The target was the tRNA-binding domain of the cytoplasmic methionine--tRNA ligase of Caenorhabditis elegans. Its site was a patch of loops and neighboring strands, carrying both acidic and basic side chains.

Target sequence: DVGRLDMRVGRIIKCEKHPDADALYVEQIDVGESAPRTVVSGLVRHVPLDQMQNRLVVVLCNLKPAKMRGVESRAMVMCASSPDKVEIMEVPADSKPGTPVV

The binder was an antibody Fv, which started as: VH: QVQLVQSGAEVKKPGASVKVSCKASGYTFTYYFIHWVRQAPGQGLEWMGRIRPDSGDTKYAPRLQDRVTMTRDTSTSTVYMELSSLRSEDTAVYYCARGDSDSYYQIAVWGQGTTVTVSS VL: DVVMTQSPLSLPVTLGQPASISCKSSQSLLMFPDNTILNWFQQRPGQSPRRLIYKASNRDSGVPDRFSGSGSGTDFTLKISRVEAEDVGVYYCMQDLKLPHTFGQGTRLEIK

Modelled complex:
Amino acid sequence: DVGRLDMRVGRIIKCEKHPDADALYVEQIDVGESAPRTVVSGLVRHVPLDQMQNRLVVVLCNLKPAKMRGVESRAMVMCASSPDKVEIMEVPADSKPGTPVV
Amino acid sequence: QVQLVQSGAEVKKPGASVKVSCKASGYTFTYYFIHWVRQAPGQGLEWMGRIRPDSGDTKYAPRLQDRVTMTRDTSTSTVYMELSSLRSEDTAVYYCARGDSDSYYQIAVWGQGTTVTVSS
Amino acid sequence: DVVMTQSPLSLPVTLGQPASISCKSSQSLLMFPDNTILNWFQQRPGQSPRRLIYKASNRDSGVPDRFSGSGSGTDFTLKISRVEAEDVGVYYCMQDLKLPHTFGQGTRLEIK
């Protein structure tokens, strides 16, 4: 019953503010599959929109899909959190989308 | 620290319009929706709509969408709600409200309310 | 529209006794992953509403622990374990999941 985390490198190929939630982004993330995944993340108040675009991120891909304010999210962007700061986990600049993260 | 301060009471005749202001302070104005909710005397609460201050994008309750307009001025951190073609049933206290810093989904902080009375 | 139905609409309570208010929604308020988007507000006489409970069961900052929320899906309850004089007012449930956002009719709590 111990699940393995399916973490991959992903590239955010499009990011927009969620139309119905002021704290959420809706991203299209290339995770090495035939089509990008739609991902919803609570990063609006932590990461400026222009820093989201075309960004390499660590993506947890084996979550059960969840609908957030009418948008289905099919993965999660991995972040490092402290009491006053949320930061997206760094990924080496030469990483390729779909590469497993151990 | 978060405050929403509304304009003063208004008395209007049927057929007129009213414009209520809501000045925000103590937070980053453009990060949060501002909602408007009204309460007729002795009655419950009715959500009227909301505005996204950074873009000006609005969503209105279907019952009111033909008569309500919400705008904002980011230089003064102020949201406006205008209701046109007033009728006696529009007599109410009008509140602005902001979402929660810890919960992305919920109305939490309310202004003091603005009484609008519509009478002939 | 999501209809929110509260009962009772009038709730006289003896000081120090418990109170319970029911709220039912016409649709599930569950937002994955496991968030229930239901709020409870208190409106004391002459005041703006104040949030008591968010996500069905979480007390807001500064809310006394005699207030508790529970429920899931479409059935929700606000409980006050021991009513105090300052609890007089109207209590509203609200769904914040779908537009238009909608409130229950209100439950007027009074000391008898």

Every structure and every effect on binding here came from a prediction model, so they are presumably sensible estimates, but none was measured. H: and L: mark the binder's heavy and light chains, each numbered sequentially rather than by an antibody scheme, and target residues carry no prefix. Each variant was built on the best design so far, called the reference, and replaced it only if predicted to bind better.

The first variant, M to E at position L:31, was predicted to boost binding greatly. Methionine had rested against M68 and R69. Glutamate kept those contacts, reached K67 and hydrogen-bonded to the backbone of R69 and G70, which suggested that this loop offered amide groups suited to a carboxylate. This variant became the reference.

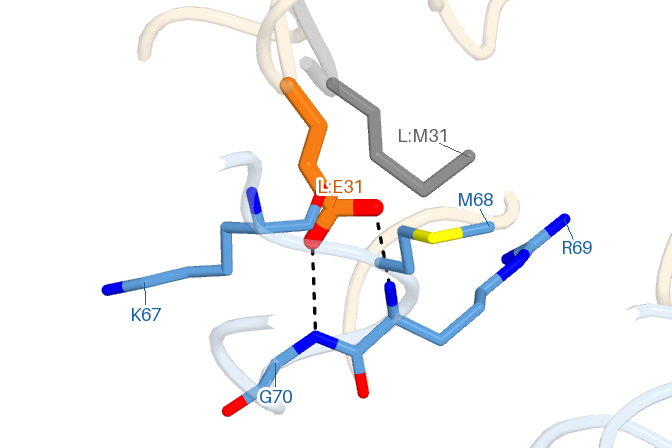
M to E at position L:31 beside K67, M68, R69 and G70, with the old side chain gray, the new one orange and target residues blue. The close-ups each come from a single predicted structure, whose polar contacts are dashed; a bond that most other predictions lack is treated as absent in the text.

With R to Y at position H:52 and D to I at position L:96, predicted affinity decreased sharply. The arginine had bonded to the H18 backbone, and the aspartate had formed a salt bridge with R69. The variant could not be placed reliably on the target, so its contacts remained unknown.

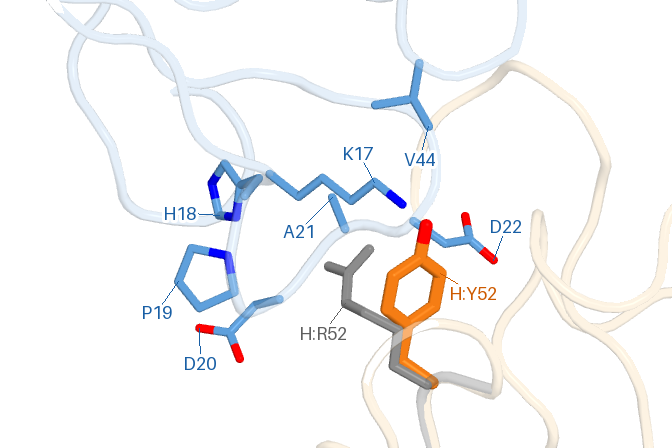
R to Y at position H:52, overlaid on the earlier pose, near K17 through D22.

Y to A at position H:32 was computed to be highly unfavorable. The ring had lain against R45, whereas alanine only grazed R45 and D22. The long arginine side chain probably needed a broad surface to rest on.

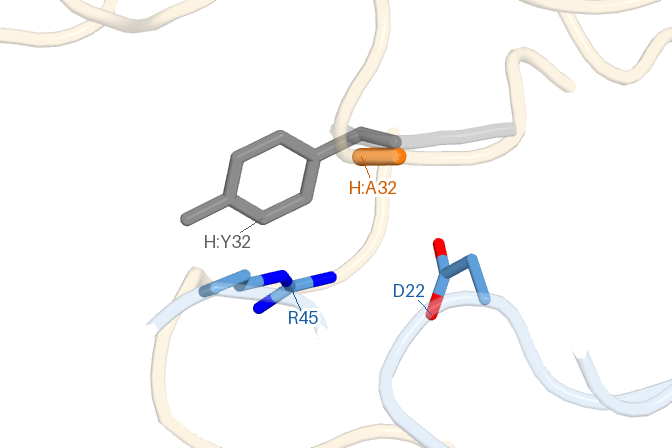
Y to A at position H:32, with D22 and R45.

After Y to I at position H:104, predicted binding was essentially unchanged, and the reference stayed. Tyrosine had touched L24 and R69; isoleucine still met L24 and bonded to R69 through its own backbone. The ring seemed dispensable.

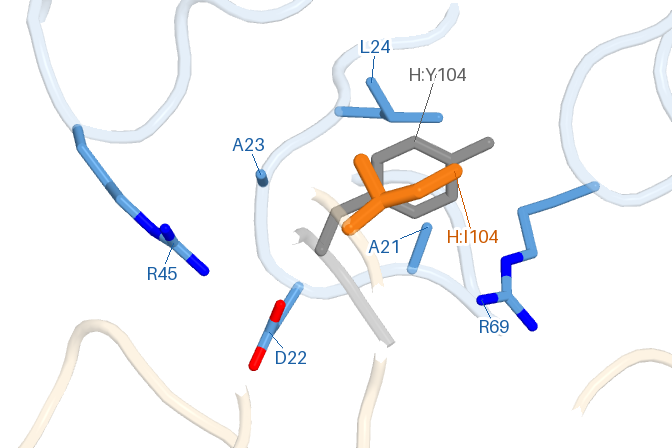
Y to I at position H:104, near L24, R45 and R69.

Y to H at position H:105 was computed to be about neutral and was not kept. Both rings sat at the margin of the interface, scarcely reaching R69.

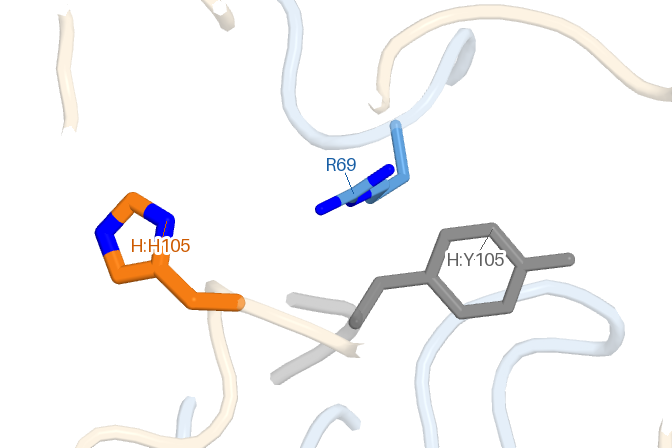
Y to H at position H:105 beside R69, with the old binder overlaid on the new pose.

Together, S to T at position H:101 and I to Y at position L:37 increased predicted affinity. Threonine preserved serine's backbone hydrogen bond to R45, while tyrosine settled against R69, which isoleucine had hardly reached. H:Q106 also gained contact with R69 and a bond to the D20 backbone. Better enclosure of R69 was a plausible cause, though neither mutation was tested alone. Both were carried forward.

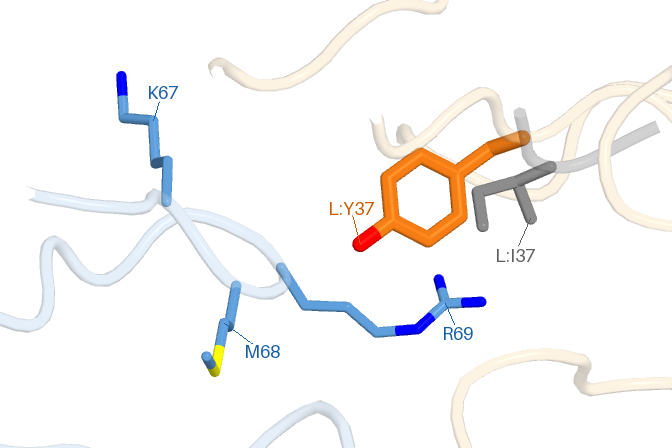
I to Y at position L:37, with K67, M68 and R69.

Next came Y to F at position H:31 with F to L at position H:33, and predicted binding was greatly reduced. H:F31 still leaned on R45 but lost its backbone bond to it. H:F33 had covered D20, A21 and D22, whereas leucine merely brushed D22, suggesting that a branched chain was a poor substitute for a flat ring on this loop.

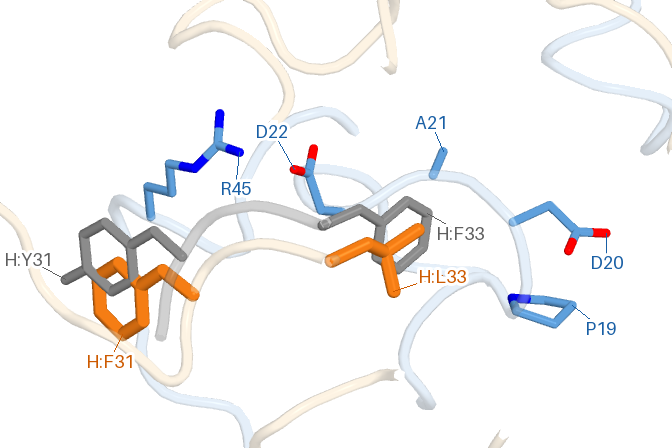
Y to F at position H:31 and F to L at position H:33, with P19 through D22 and R45.

On its own, R to E at position H:52 was predicted to diminish binding. Arginine had sat against the similarly charged K17, and glutamate turned that encounter into a salt bridge. However, the bond to the H18 backbone disappeared, as did the contacts of H:Y104 with L24 and H:Q106 with D20. Pairing opposite charges apparently did not repay those losses.

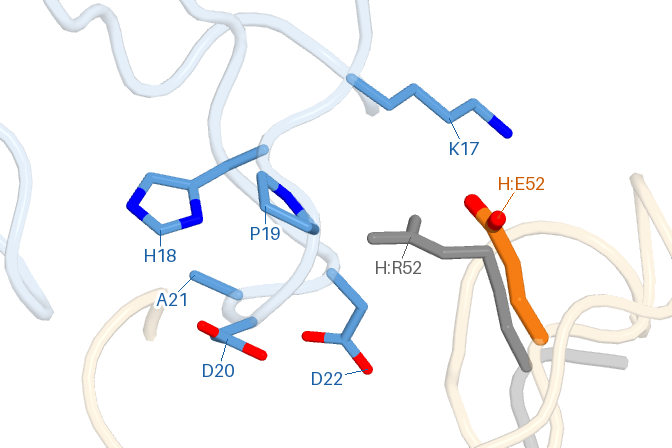
R to E at position H:52, facing K17 through D22.

Combining S to I at position H:103 with E to A at position L:31 was computed to be very unfavorable. Isoleucine made contact with A23, which serine had only skimmed, but alanine gave up the glutamate's hold on K67, R69 and G70. The binder shifted, and H:Y104 and H:Q106 lost contacts too.

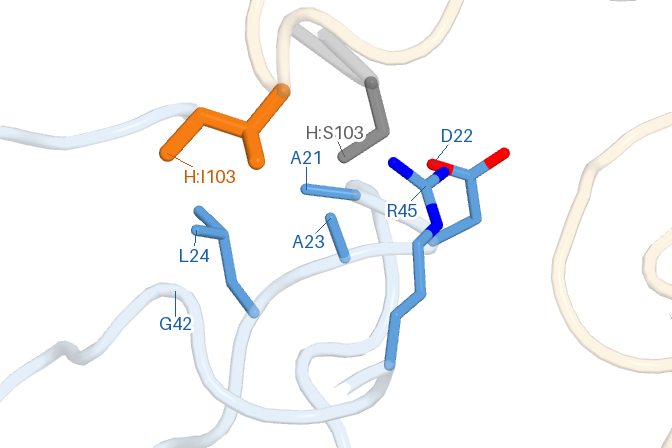
S to I at position H:103, near D22, A23, L24 and R45.

With E to Q at position L:31 and L to Y at position L:97, predicted affinity decreased steeply. Glutamine reproduced the glutamate's contacts, and tyrosine, like leucine, hardly met R69. The contacts did not explain the result, although the lost charge or the added bulk might have mattered.

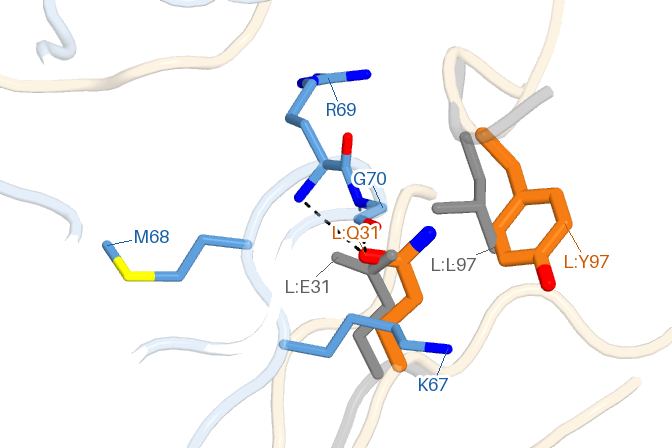
E to Q at position L:31 and L to Y at position L:97, with K67 through G70.

F to H at position H:33, paired with L to Y at position L:99, was predicted to diminish binding severely. Tyrosine hydrogen-bonded to D20, which leucine had scarcely reached, and H:R50 gained a salt bridge there. But histidine lost the phenylalanine's contact with A21, and H:R52 let go of K17 and H18. The new polar contacts seemed unable to compensate.

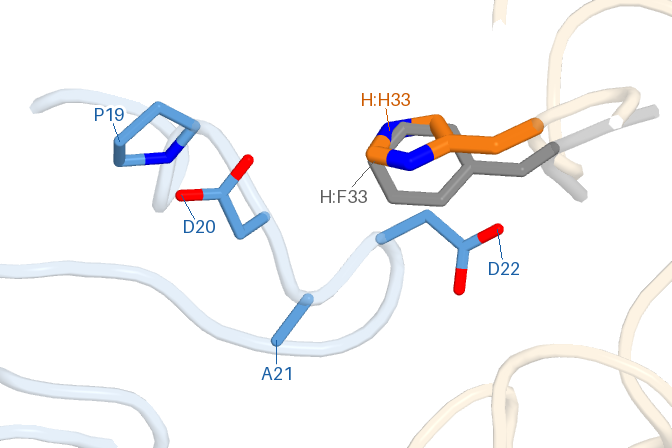
F to H at position H:33, over P19 through D22.

With Y to F at position H:31 and Y to D at position H:104, predicted binding was improved. This time H:F31 kept both of the tyrosine's interactions with R45. Aspartate gave up L24 but retained the backbone bond to R69, lay against that arginine and formed a salt bridge with it. H:R52 also gained a bond to the A21 backbone. The new charge pair was a likely contributor, though it was not isolated, and both mutations entered the reference.

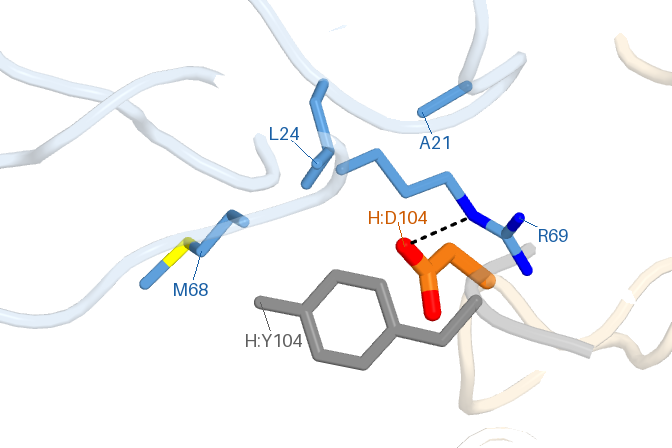
Y to D at position H:104, with A21, L24, M68 and R69.

Q to D at position H:106 plus F to L at position L:32 was computed to be unfavorable. Aspartate added another salt bridge to R69 but lost glutamine's bond to the D20 backbone, and H:D104 no longer fitted closely against R69. Leucine kept the backbone pairing with K67 but lost the ring's contact with P65. Either mutation could have been responsible.

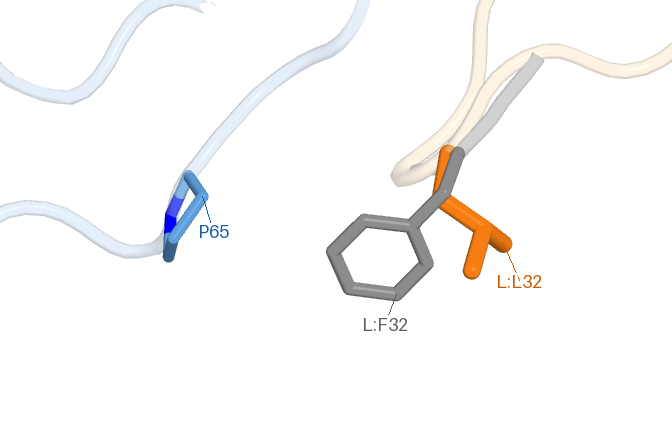
F to L at position L:32, next to P65.

P to M at position L:33 reduced predicted binding. Both residues touched A66, but L:F32 lost its backbone pairing with K67 and L:E31 its close fit against R69. Proline's rigidity had probably held its neighbors in place.

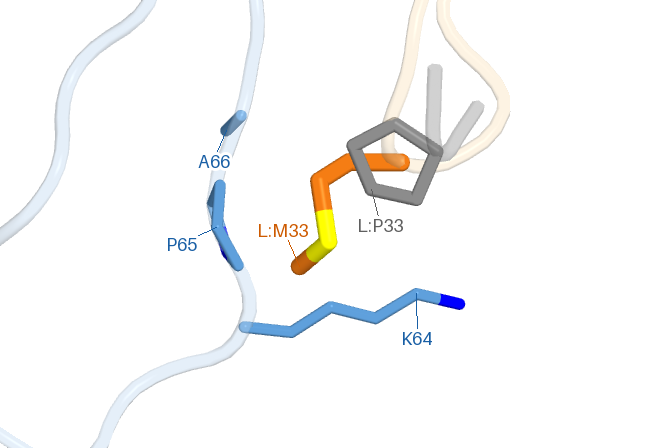
P to M at position L:33, with K64, P65 and A66.

For R to I at position H:50, predicted affinity decreased. Arginine had donated a hydrogen bond to the P19 backbone, whereas the shorter, nonpolar isoleucine found no lasting contact.

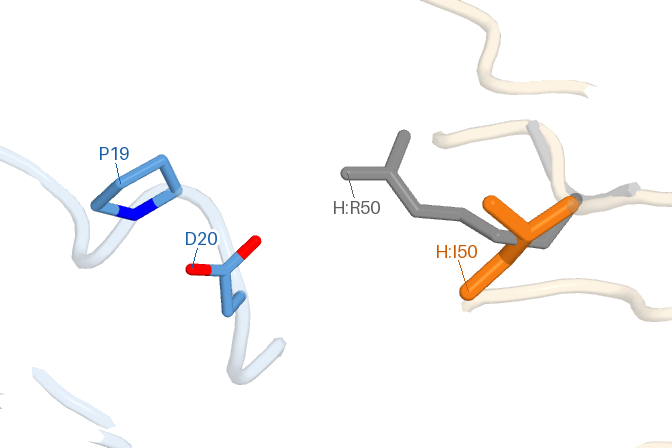
R to I at position H:50, near P19 and D20.

F to Y at position H:33, together with D to S at position H:104, was predicted to diminish binding greatly. Tyrosine kept the phenylalanine's contacts and added bonds to the backbone of P19 and A21. Serine, however, lost the salt bridge and only grazed R69, while the bonds from H:D100 to R45 and from H:Q106 to D20 vanished. The looser hold on R69 was a plausible cause, but the extra hydroxyl could also have disturbed the fit.

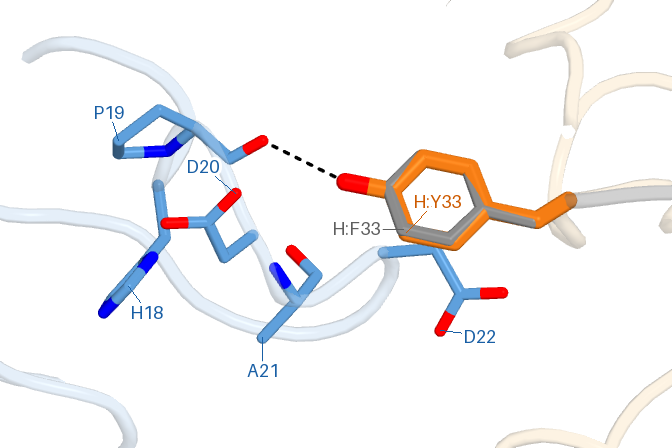
F to Y at position H:33, beside H18 through D22.

R to Y at position H:50 with L to Y at position L:97 was computed to be strongly unfavorable. H:Y50 lost the bond to P19 and only skirted that loop, while position L:97 stayed at the fringe of R69. Both variants containing L:Y97 had now fared badly, but each carried another mutation, so its share remained uncertain.

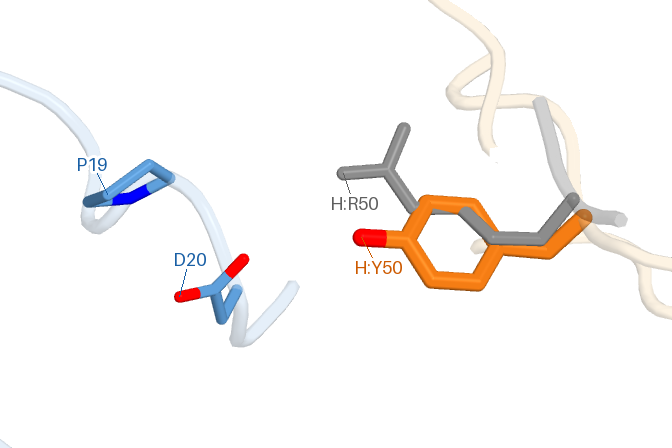
R to Y at position H:50, near P19 and D20.

After Y to E at position H:32 and F to Y at position L:32, predicted binding was sharply reduced. Glutamate traded the ring's contact with R45 for a salt bridge, but also brought a negative charge close to D22. L:Y32 extended its contacts to A66 and K67 and hydrogen-bonded to E72, while H:D104 lost its close fit against R69. The earlier alanine variant pointed to the missing ring at H:32 as a likely cause, although the two mutations were not separated.

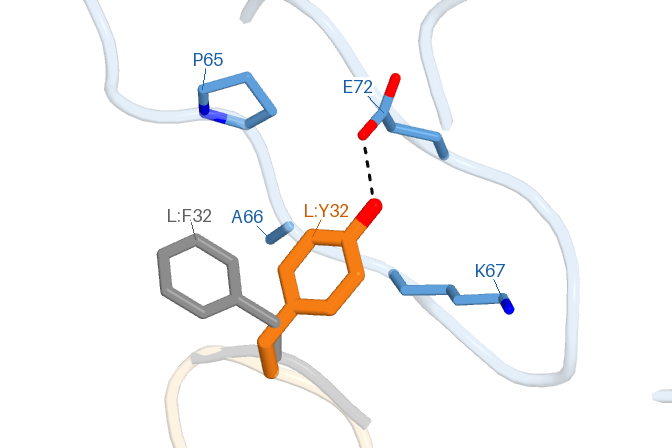
F to Y at position L:32, with P65, A66, K67 and E72.

The best design overall was therefore the one carrying L:E31, L:Y37, H:F31, H:T101 and H:D104. It was predicted to bind far better than the starting antibody, and its interface was modelled with confidence.

Final sequence: VH: QVQLVQSGAEVKKPGASVKVSCKASGYTFTFYFIHWVRQAPGQGLEWMGRIRPDSGDTKYAPRLQDRVTMTRDTSTSTVYMELSSLRSEDTAVYYCARGDTDSDYQIAVWGQGTTVTVSS VL: DVVMTQSPLSLPVTLGQPASISCKSSQSLLEFPDNTYLNWFQQRPGQSPRRLIYKASNRDSGVPDRFSGSGSGTDFTLKISRVEAEDVGVYYCMQDLKLPHTFGQGTRLEIK

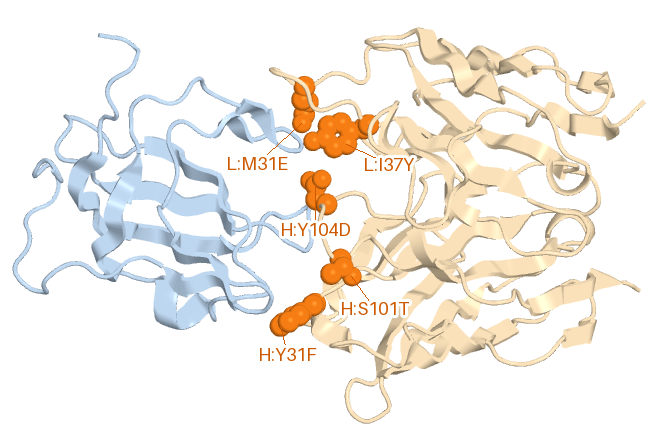
The whole final complex, with the target pale blue, the binder pale orange and the side chains that differ from the start as orange spheres.

Taken together, the predictions favored a binder that held three parts of this target. Around R69, they favored acids at L:96 and H:104 for salt bridges, with L:Y37 and H:Q106 flanking the arginine. Glutamate at L:31 accepted bonds from the adjoining backbone, and proline at L:33 appeared to keep that light-chain loop in shape. At R45, they favored aromatic surface, above all the ring at H:32. Along K17 through D22, they favored phenylalanine at H:33, with arginines at H:50 and H:52 long enough to donate hydrogen bonds to the target's backbone.

The predictions argued against removing the H:32 ring, the L:33 proline or either arginine and, less certainly, against altering H:F33 or adding bulk at L:97. Nor did they reward every new salt bridge: variants that gained one while giving up a bond to the target's backbone, or the ring against R45, were all predicted to bind less well.